Shaping a nanobody against a PadR family regulator

A surface that mixes greasy and charged side chains poses a chemical problem. A binder has to cover the hydrocarbon without stranding nearby charges away from water, and exposed backbone needs hydrogen-bond partners too. The site here, on a PadR family transcriptional regulator from Eubacteriales, is such a surface, with strands bearing leucine, glutamate and lysine beside helices bearing tyrosine.

The target sequence: MELKLEQQFKKGALEMVLLSLIARQRSYGYELISRLQREGGGLFQETKEGTLYPILYRLEDEGLIESELASDSGRRVKKYYQITDLGLSALTERKSFWQSYKKVIDRLLEDAL

The starting binder, a 121-residue nanobody: EVQLVESGGGLVQPGGSLRLSCAASGRTFDTDYMGWFRQAPGKGRELVASIRTSTGRAYYPDSVEGRFTISRDNAKRMVYLQMNSLRAEDTAVYYCAAIPDLGGDELEIYWGQGTQVTVSS

Predicted starting complex, target first:
């Protein structure tokens, strides 16, 4: 059973992580799930379509990513996502905030034990 | 209701050009994607062009890249496929498609009736 707090931390970080993955390489939804699970060191192993797609929809609605329909070598048509200029700016801002946030939290936690 | 009506097909010589038109009625033109597929005899339907309606971003497979162009005319509610430098292997029935973004990886495709393109001497 996953802890309630652990779920909260994952939810807050997942959107920024997805923006980063898409910025590195355009991807379709199933590929993003696979990349997240492969690169996540076990942390995101239970991330599924029901969690992923609402985030992708919100990111596209906000203009941070965009999608296109494409096929690979005349095969199955898939919806691919790529990052926008606005999305790159948002990713940069979120990474900067994360670094500042982490420094303060680590300092406060270090003295407790 | 989604309705798509293609026109502009016909017989053309190799190296020639042809422009296909697709009239979209009702909510069809407001779908998230529009596209053109083709089906040669004995083969499945393949995507030859798509366009994201909100951005105008187009996609083309390698087989037609540089020769085909998809475009939209919002005022006339028309989607076009300009086909240049046509080859015999481009002979197929061409279908206009409307593809709403329903979320997830599954696609629901709404098809027109098709228009025949024949490239022959």
């Amino acid at each position: 059973m996953e802890l309630k707090l652990e779920q909260q931390f994952k939810k807050g970080a997942l959107e920024m992580v997805l923006l980063s993955l898409i910025a590195r390489q355009r991807s379709y939804g199933y590929e993003l799930i696979s990349r997240l699970q492969r690169e996540g060191g076990g942390l995101f192993q239970e991330t599924k379509e029901g969690t992923l797609y609402p985030i992708l929809y919100r990111l596209e609605d906000e203009g941070l990513i965009e999608s296109e329909l494409a096929s690979d070598s005349g095969r199955r048509v898939k919806k691919y996502y790529q990052i926008t200029d606005l999305g790159l700016s948002a990713l940069t801002e979120r990474k900067s905030f994360w670094q500042s946030y982490k420094k303060v939290i680590d300092r406060l936690l270090e003295d407790a034990l | 209701e989604v309705q798509l009506v293609e026109s502009g097909g016909g017989l053309v010589q190799p190296g020639g050009s042809l422009r296909l038109s697709c009239a979209a009625s009702g909510r069809t033109f407001d779908t998230d994607y529009m596209g053109w597929f083709r089906q040669a005899p004995g083969k499945g339907r393949e995507l030859v062009a798509s366009i994201r309606t909100s951005t105008g971003r187009a996609y083309y497979p390698d087989s037609v890249e540089g020769r085909f162009t998809i475009s939209r005319d919002n005022a006339k509610r028309m989607v076009y496929l300009q086909m240049n430098s046509l080859r015999a292997e481009d002979t197929a029935v061409y279908y206009c498609a409307a593809i709403p973004d329903l979320g997830g990886d599954e696609l629901e495709i709404y098809w027109g009736q098709g228009t025949q393109v024949t490239v022959s001497s």

Nothing here is measured in an experiment: the structures and the effects on binding are all computational predictions. Residues are numbered sequentially along each chain, without an antibody numbering scheme. Each candidate adds substitutions to the parent sequence, the best design so far, and is compared with it.

The first candidate pairs Y33E in the binder's CDR1 with G104L in CDR3. Y33 hydrogen-bonds to target S67 and lies against S67, E68, L69 and K79, while G104 only grazes target Y53. The predicted binding outcome, with the parent sequence as the point of comparison, is a large loss. The variant has no reliable placement on the target. Trading a ring for an acid near target E68 could be costly, but so could crowding at 104.

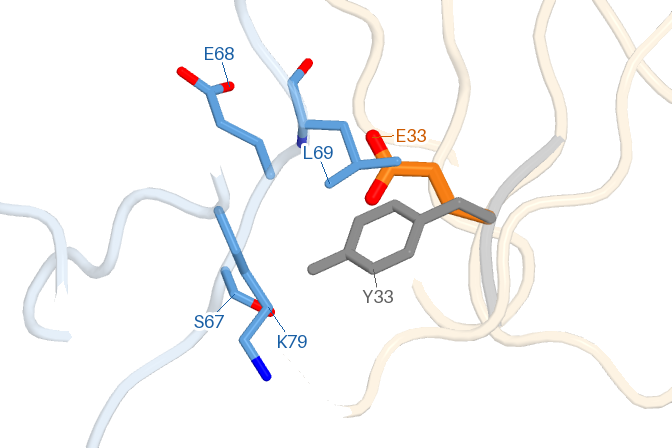
Y33E near target S67, E68, L69 and K79, overlaid on the parent's pose, with the old side chain gray, the new one orange and target residues blue. The close-ups each come from a single predicted structure, whose polar contacts are dashed; the description keeps to bonds found in a majority of the models.

G103P changes a CDR3 glycine that has no lasting contact with the target. When it is introduced, predicted binding improves. The proline rests against target Y57, and the backbone of binder L102 gains a hydrogen bond to the same tyrosine. Proline probably offers a small nonpolar surface while restricting a flexible loop. G103P joins the parent sequence.

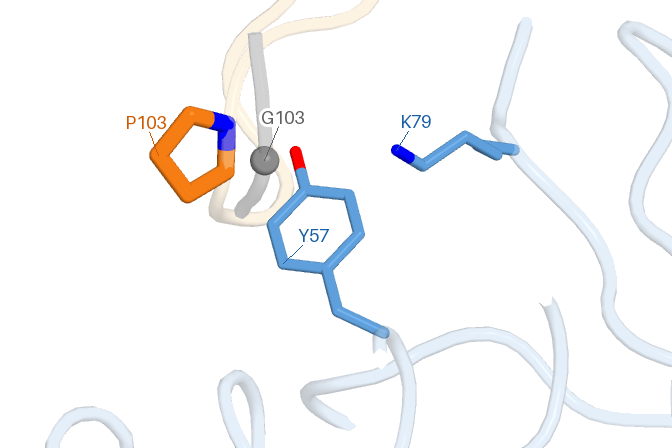
G103P with target Y57 and K79.

Next come Y33N and L102F. Binder Y33 bonds to target S67 and covers E68, L69 and K79, while CDR3 residue L102 uses its backbone to hydrogen-bond with target Y57 and K79. What this variant does to predicted binding is reduce it sharply. No dependable complex emerges. Asparagine may be too small to replace the ring, though the phenylalanine could share the blame.

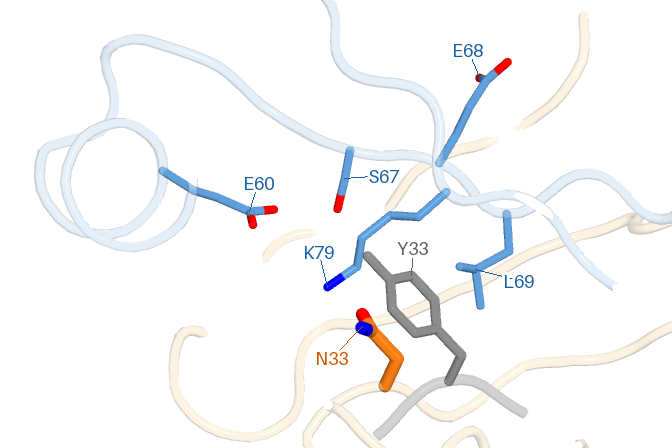
Y33N with target E60, S67, E68, L69 and K79.

Y33K alters that same tyrosine alone, with its bond to target S67 and its contacts along the strands. After this substitution, the binder is predicted to bind far more loosely, and its position becomes uncertain. Lysine might seem a match for target E68, but a flexible, charged chain is probably a poor stand-in for a flat ring over L69.

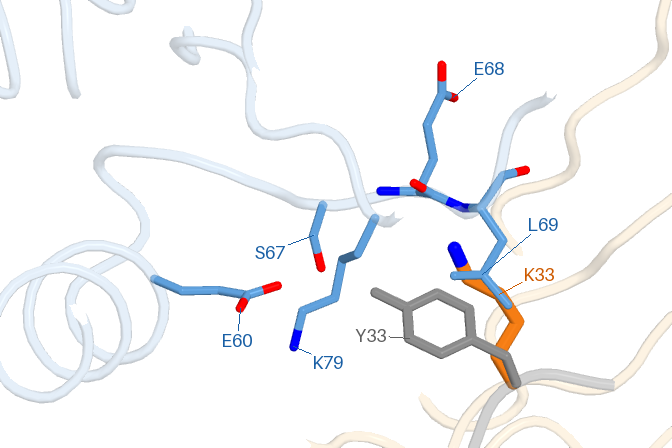
Y33K overlaid on the parent's pose, with target E60, S67, E68, L69 and K79.

I99R and G104R put two arginines into CDR3. Binder I99 touches target L69, and G104 brushes Y53 and K79. If we introduce both, what we see in the model is much looser binding. There is no trustworthy pose to inspect, but either bulky cation could be unwelcome beside a leucine and a lysine.

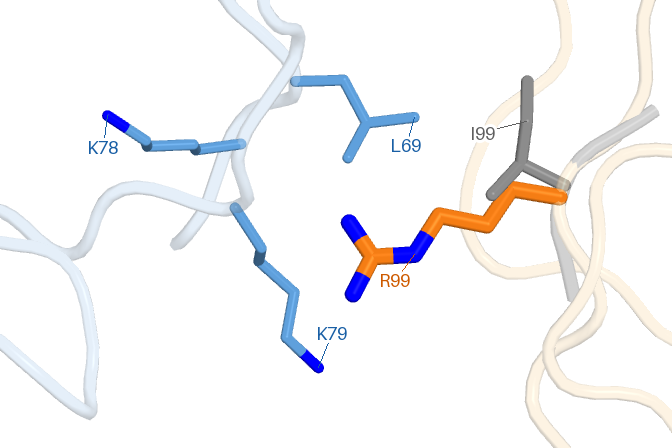
I99R overlaid on the parent's pose, with target L69, K78 and K79.

P100E replaces a CDR3 proline that makes no steady contact. Under this substitution, the modelled interface becomes neither stronger nor weaker. The glutamate also stays clear of the target. Elsewhere, binder R52, Y59 and D101 gain contacts with target S67, L69 and K79, respectively, while L102 loses its bond to Y57 and D105 lets go of G29. These changes may offset one another, and the parent sequence stays.

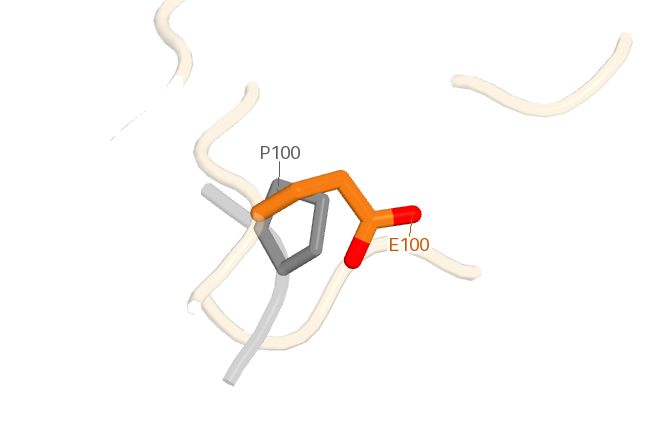
P100E, with no target residue near enough to draw.

G104N comes with L107I, also in CDR3. The glycine skims target Y53 and K79, and the leucine sits against L69 and V77. The computed outcome for the pair is a large loss, with no settled binding arrangement. Isoleucine keeps the greasiness but branches closer to the backbone, which might spoil the fit. Alternatively, position 104 may have no room for asparagine.

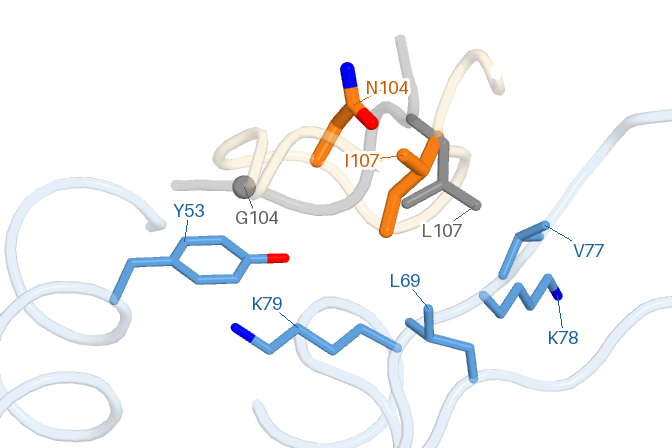
L107I and G104N with target Y53, L69, V77, K78 and K79.

S50A and G104S are both small changes. Binder S50, in CDR2, hydrogen-bonds to the backbone of target L69, and G104 lightly meets Y53 and K79. When they are introduced, predicted binding weakens. A50 just reaches L69, S104 just reaches Y53, and the nanobody shifts. Binder Y33 and R52 find target E60 and D61, but Y33 leaves E68, and framework L47 trades A70 and V77 for L69. The missing hydroxyl may have helped hold the binder in register, although G104S could also drive the move.

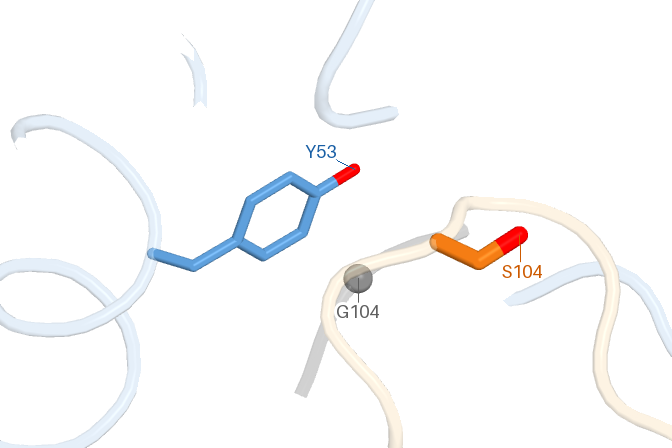
G104S with target Y53.

L102M and L107M turn two CDR3 leucines into methionines. L102 bonds through its backbone to target Y57 and K79, and L107 covers L69 and V77. What the variant does to computed binding is reduce it, leaving the docking in doubt. Methionine is also nonpolar, so shape or added flexibility may matter at one or both positions.

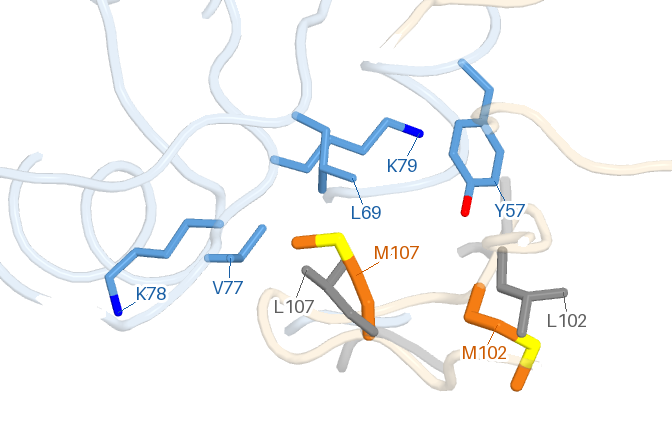
L107M and L102M with target Y57, L69, V77, K78 and K79.

Y59H in CDR2 is paired with D105S in CDR3. Binder Y59 lies against target E68 and A70. D105 hydrogen-bonds to Y53 and the backbone of G29 and Y30, though it sits near the like charge of target E49. After these substitutions, the binder is expected to bind much more loosely, and no convincing pose is found. Any relief from repulsion is perhaps outweighed by losing the aspartate's bonds or the tyrosine's larger ring.

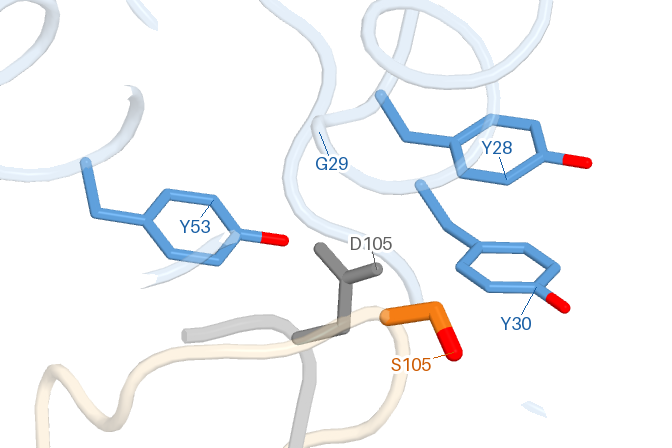
D105S with target Y28, G29, Y30 and Y53.

R57Y replaces a CDR2 arginine that forms salt bridges with target E66 and E68. If we introduce it, what we see is far looser predicted binding. The model cannot place this binder with assurance. Since this is a lone substitution, the likely lesson is direct: the two glutamates favor a positive partner, and tyrosine supplies no charge.

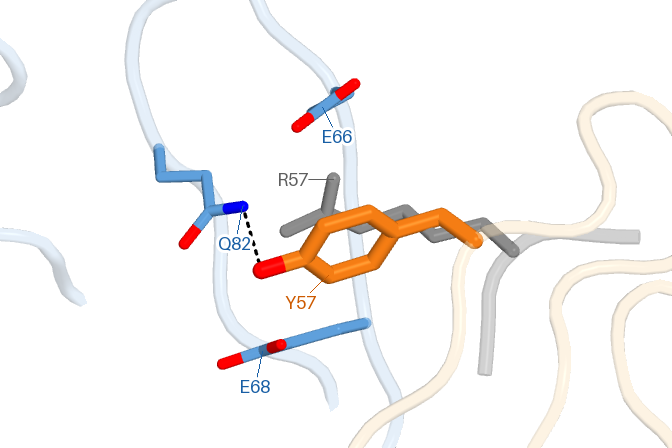
R57Y with target E66, E68 and Q82.

Y33L returns to the CDR1 tyrosine that bonds to target S67 and covers E68, L69 and K79. Under this substitution, the predicted interface becomes much weaker, with no well-defined pose. Greasiness alone is apparently not enough. Leucine lacks both the flat ring and the hydroxyl, and this candidate cannot say which matters.

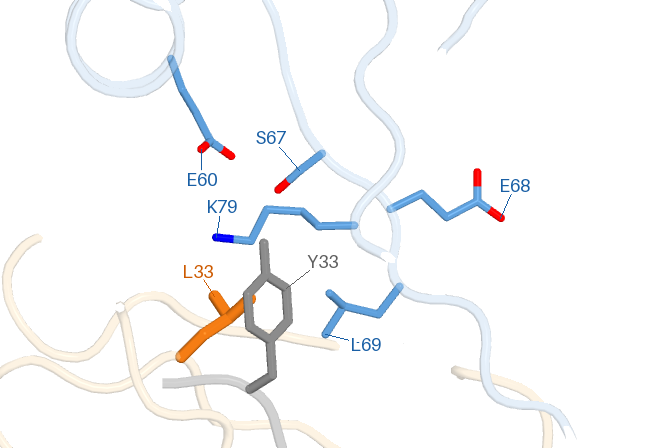
Y33L with target E60, S67, E68, L69 and K79.

D105N and L107F alter the binder aspartate that bonds to target G29, Y30 and Y53 and the leucine that meets L69 and V77. The predicted outcome against the parent sequence is a loss, and the binding geometry is unresolved. An amide may accept hydrogen bonds less well than a carboxylate, or phenylalanine may be too large for the leucine's place.

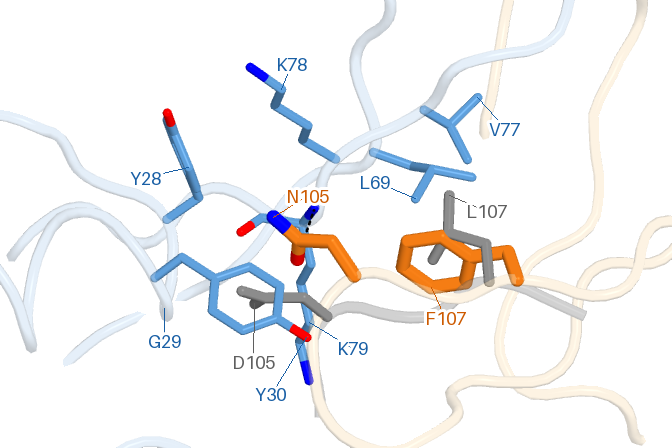
D105N and L107F with target Y28, G29, Y30, L69, V77, K78 and K79.

R52S and D101I remove two charges. R52, in CDR2, by now only grazes target E60, while D101, in CDR3, forms a salt bridge with K79. When both are introduced, predicted binding improves. S52 makes no steady contact, and I101 lightly touches L69 and K79. Binder S50 and Y59 settle against target L69 and the G104 backbone bonds to Y53, while the links from L102 to Y57 and from D105 to G29 disappear. Closer packing around L69 may repay the lost salt bridge, but neither substitution can be credited alone. Both enter the parent sequence.

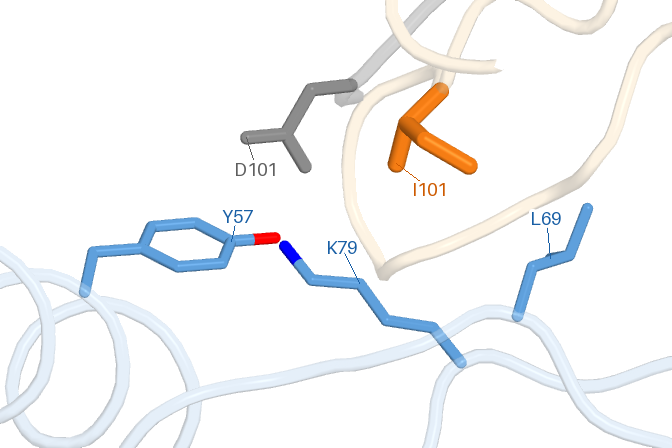
D101I with target Y57, L69 and K79.

Y33F is combined with I109Y in CDR3. Binder Y33 currently bonds to target S67 and touches E68 and L69, and I109 has no persistent contact. What this variant does to modelled binding is improve it. F33 spreads across S67, E68, L69 and K79, and Y109 brushes V77. Binder R57 gains packing with E68 and I101 with K79, while S50 loses its packing with L69. The hydroxyl thus appears dispensable, and the earlier results at 33 fit a need for the ring, though the gain itself could come from either substitution. Both are carried forward.

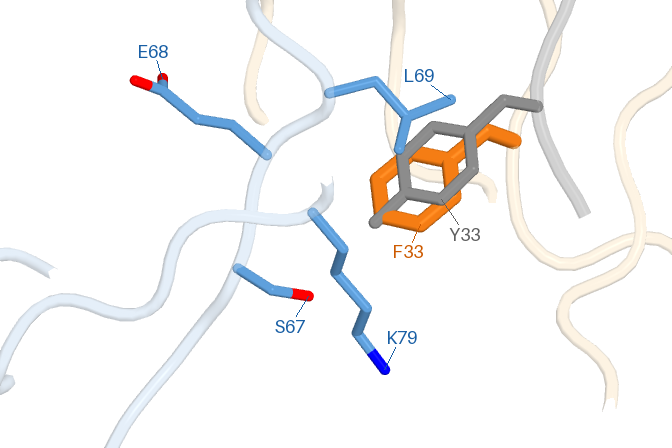
Y33F with target S67, E68, L69 and K79.

S50V and A58N both fall in CDR2. The serine bonds to the backbone of target L69, and the alanine has only glancing contact with E68. After the pair, the binder is predicted to bind far more loosely. V50 touches L69 but cannot make the hydroxyl's bond, and N58 makes no steady contact. Binder F33, L47 and R57 lose packing with target S67, A70 and E68, respectively. As with S50A, the missing hydrogen bond is a plausible cause, but again there is a second substitution.

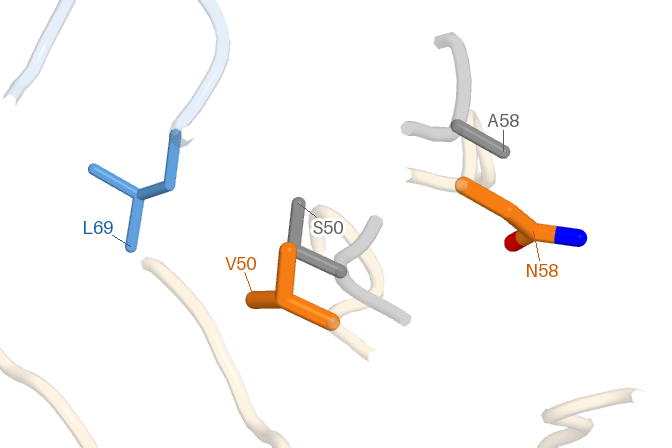
S50V and A58N with target L69.

I101V and E108K change two CDR3 residues, an isoleucine resting on target K79 and a glutamate with no regular contact. If we introduce them, what we see is steady predicted binding. Valine still reaches K79 and the new lysine finds no partner, suggesting room for variation at both positions. Neither is kept.

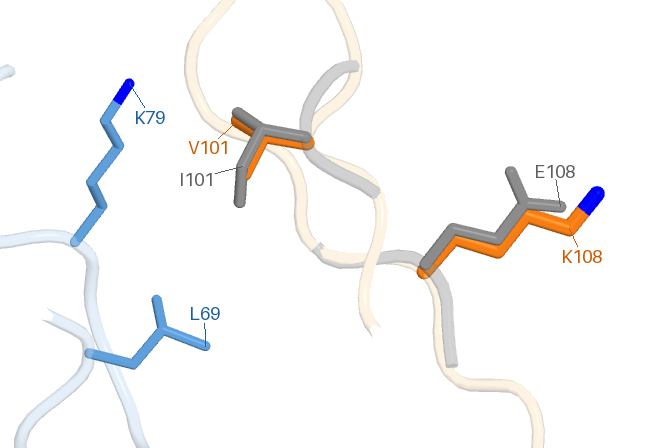
I101V and E108K with target L69 and K79.

P100E and E106K alter CDR3 positions that have no consistent contact with the target. Under these substitutions, the computed interface becomes neither stronger nor weaker. Neither new side chain engages the target, which probably explains the indifference, and the parent sequence is unchanged.

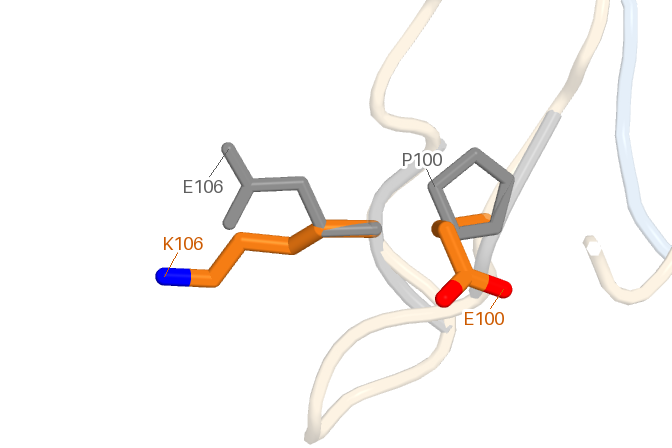
P100E and E106K, with no target residue near enough to draw.

The best design overall carries Y33F, R52S, D101I, G103P and I109Y. It is predicted to bind far better than the starting nanobody, and its interface is modelled with confidence.

The final sequence: EVQLVESGGGLVQPGGSLRLSCAASGRTFDTDFMGWFRQAPGKGRELVASISTSTGRAYYPDSVEGRFTISRDNAKRMVYLQMNSLRAEDTAVYYCAAIPILPGDELEYYWGQGTQVTVSS

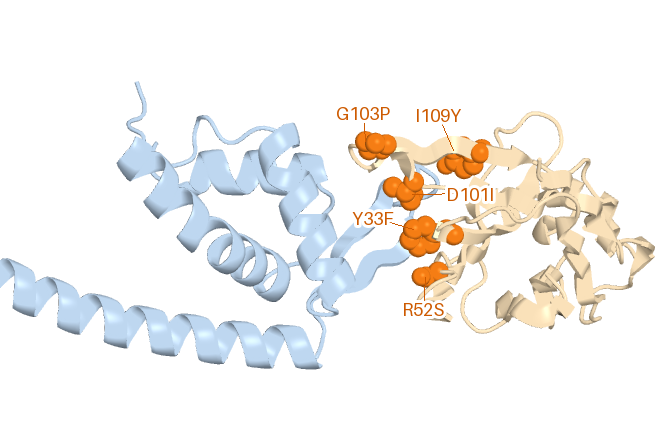
The final complex, with the target pale blue, the binder pale orange and the side chains that differ from the start shown as orange spheres.

For this target, the predictions favor nonpolar cover over L69, A70 and V77, supplied by binder F33, Y59, I99 and L107 together with framework F37 and L47. The clearest preferences are an aromatic ring at binder position 33, where lysine and leucine each do badly, and arginine at 57, facing target E66 and E68. Proline at 103 is favored too, probably for shaping the loop. Isoleucine or valine at 101 suits the hydrocarbon stem of target K79, whose charge is met in the final design by binder D105, which also hydrogen-bonds to target Y57 and Y81.

With less certainty, since the evidence comes from paired substitutions, the predictions favor keeping serine at 50 for the backbone of target L69, glycine at 104 beside Y53 and Y57, aspartate at 105 and leucine at 107. They argue against putting charge over the nonpolar patch or assuming that one greasy side chain can replace another. Charge changes at binder positions 100, 106 and 108, which make no steady contact, are predicted to offer little.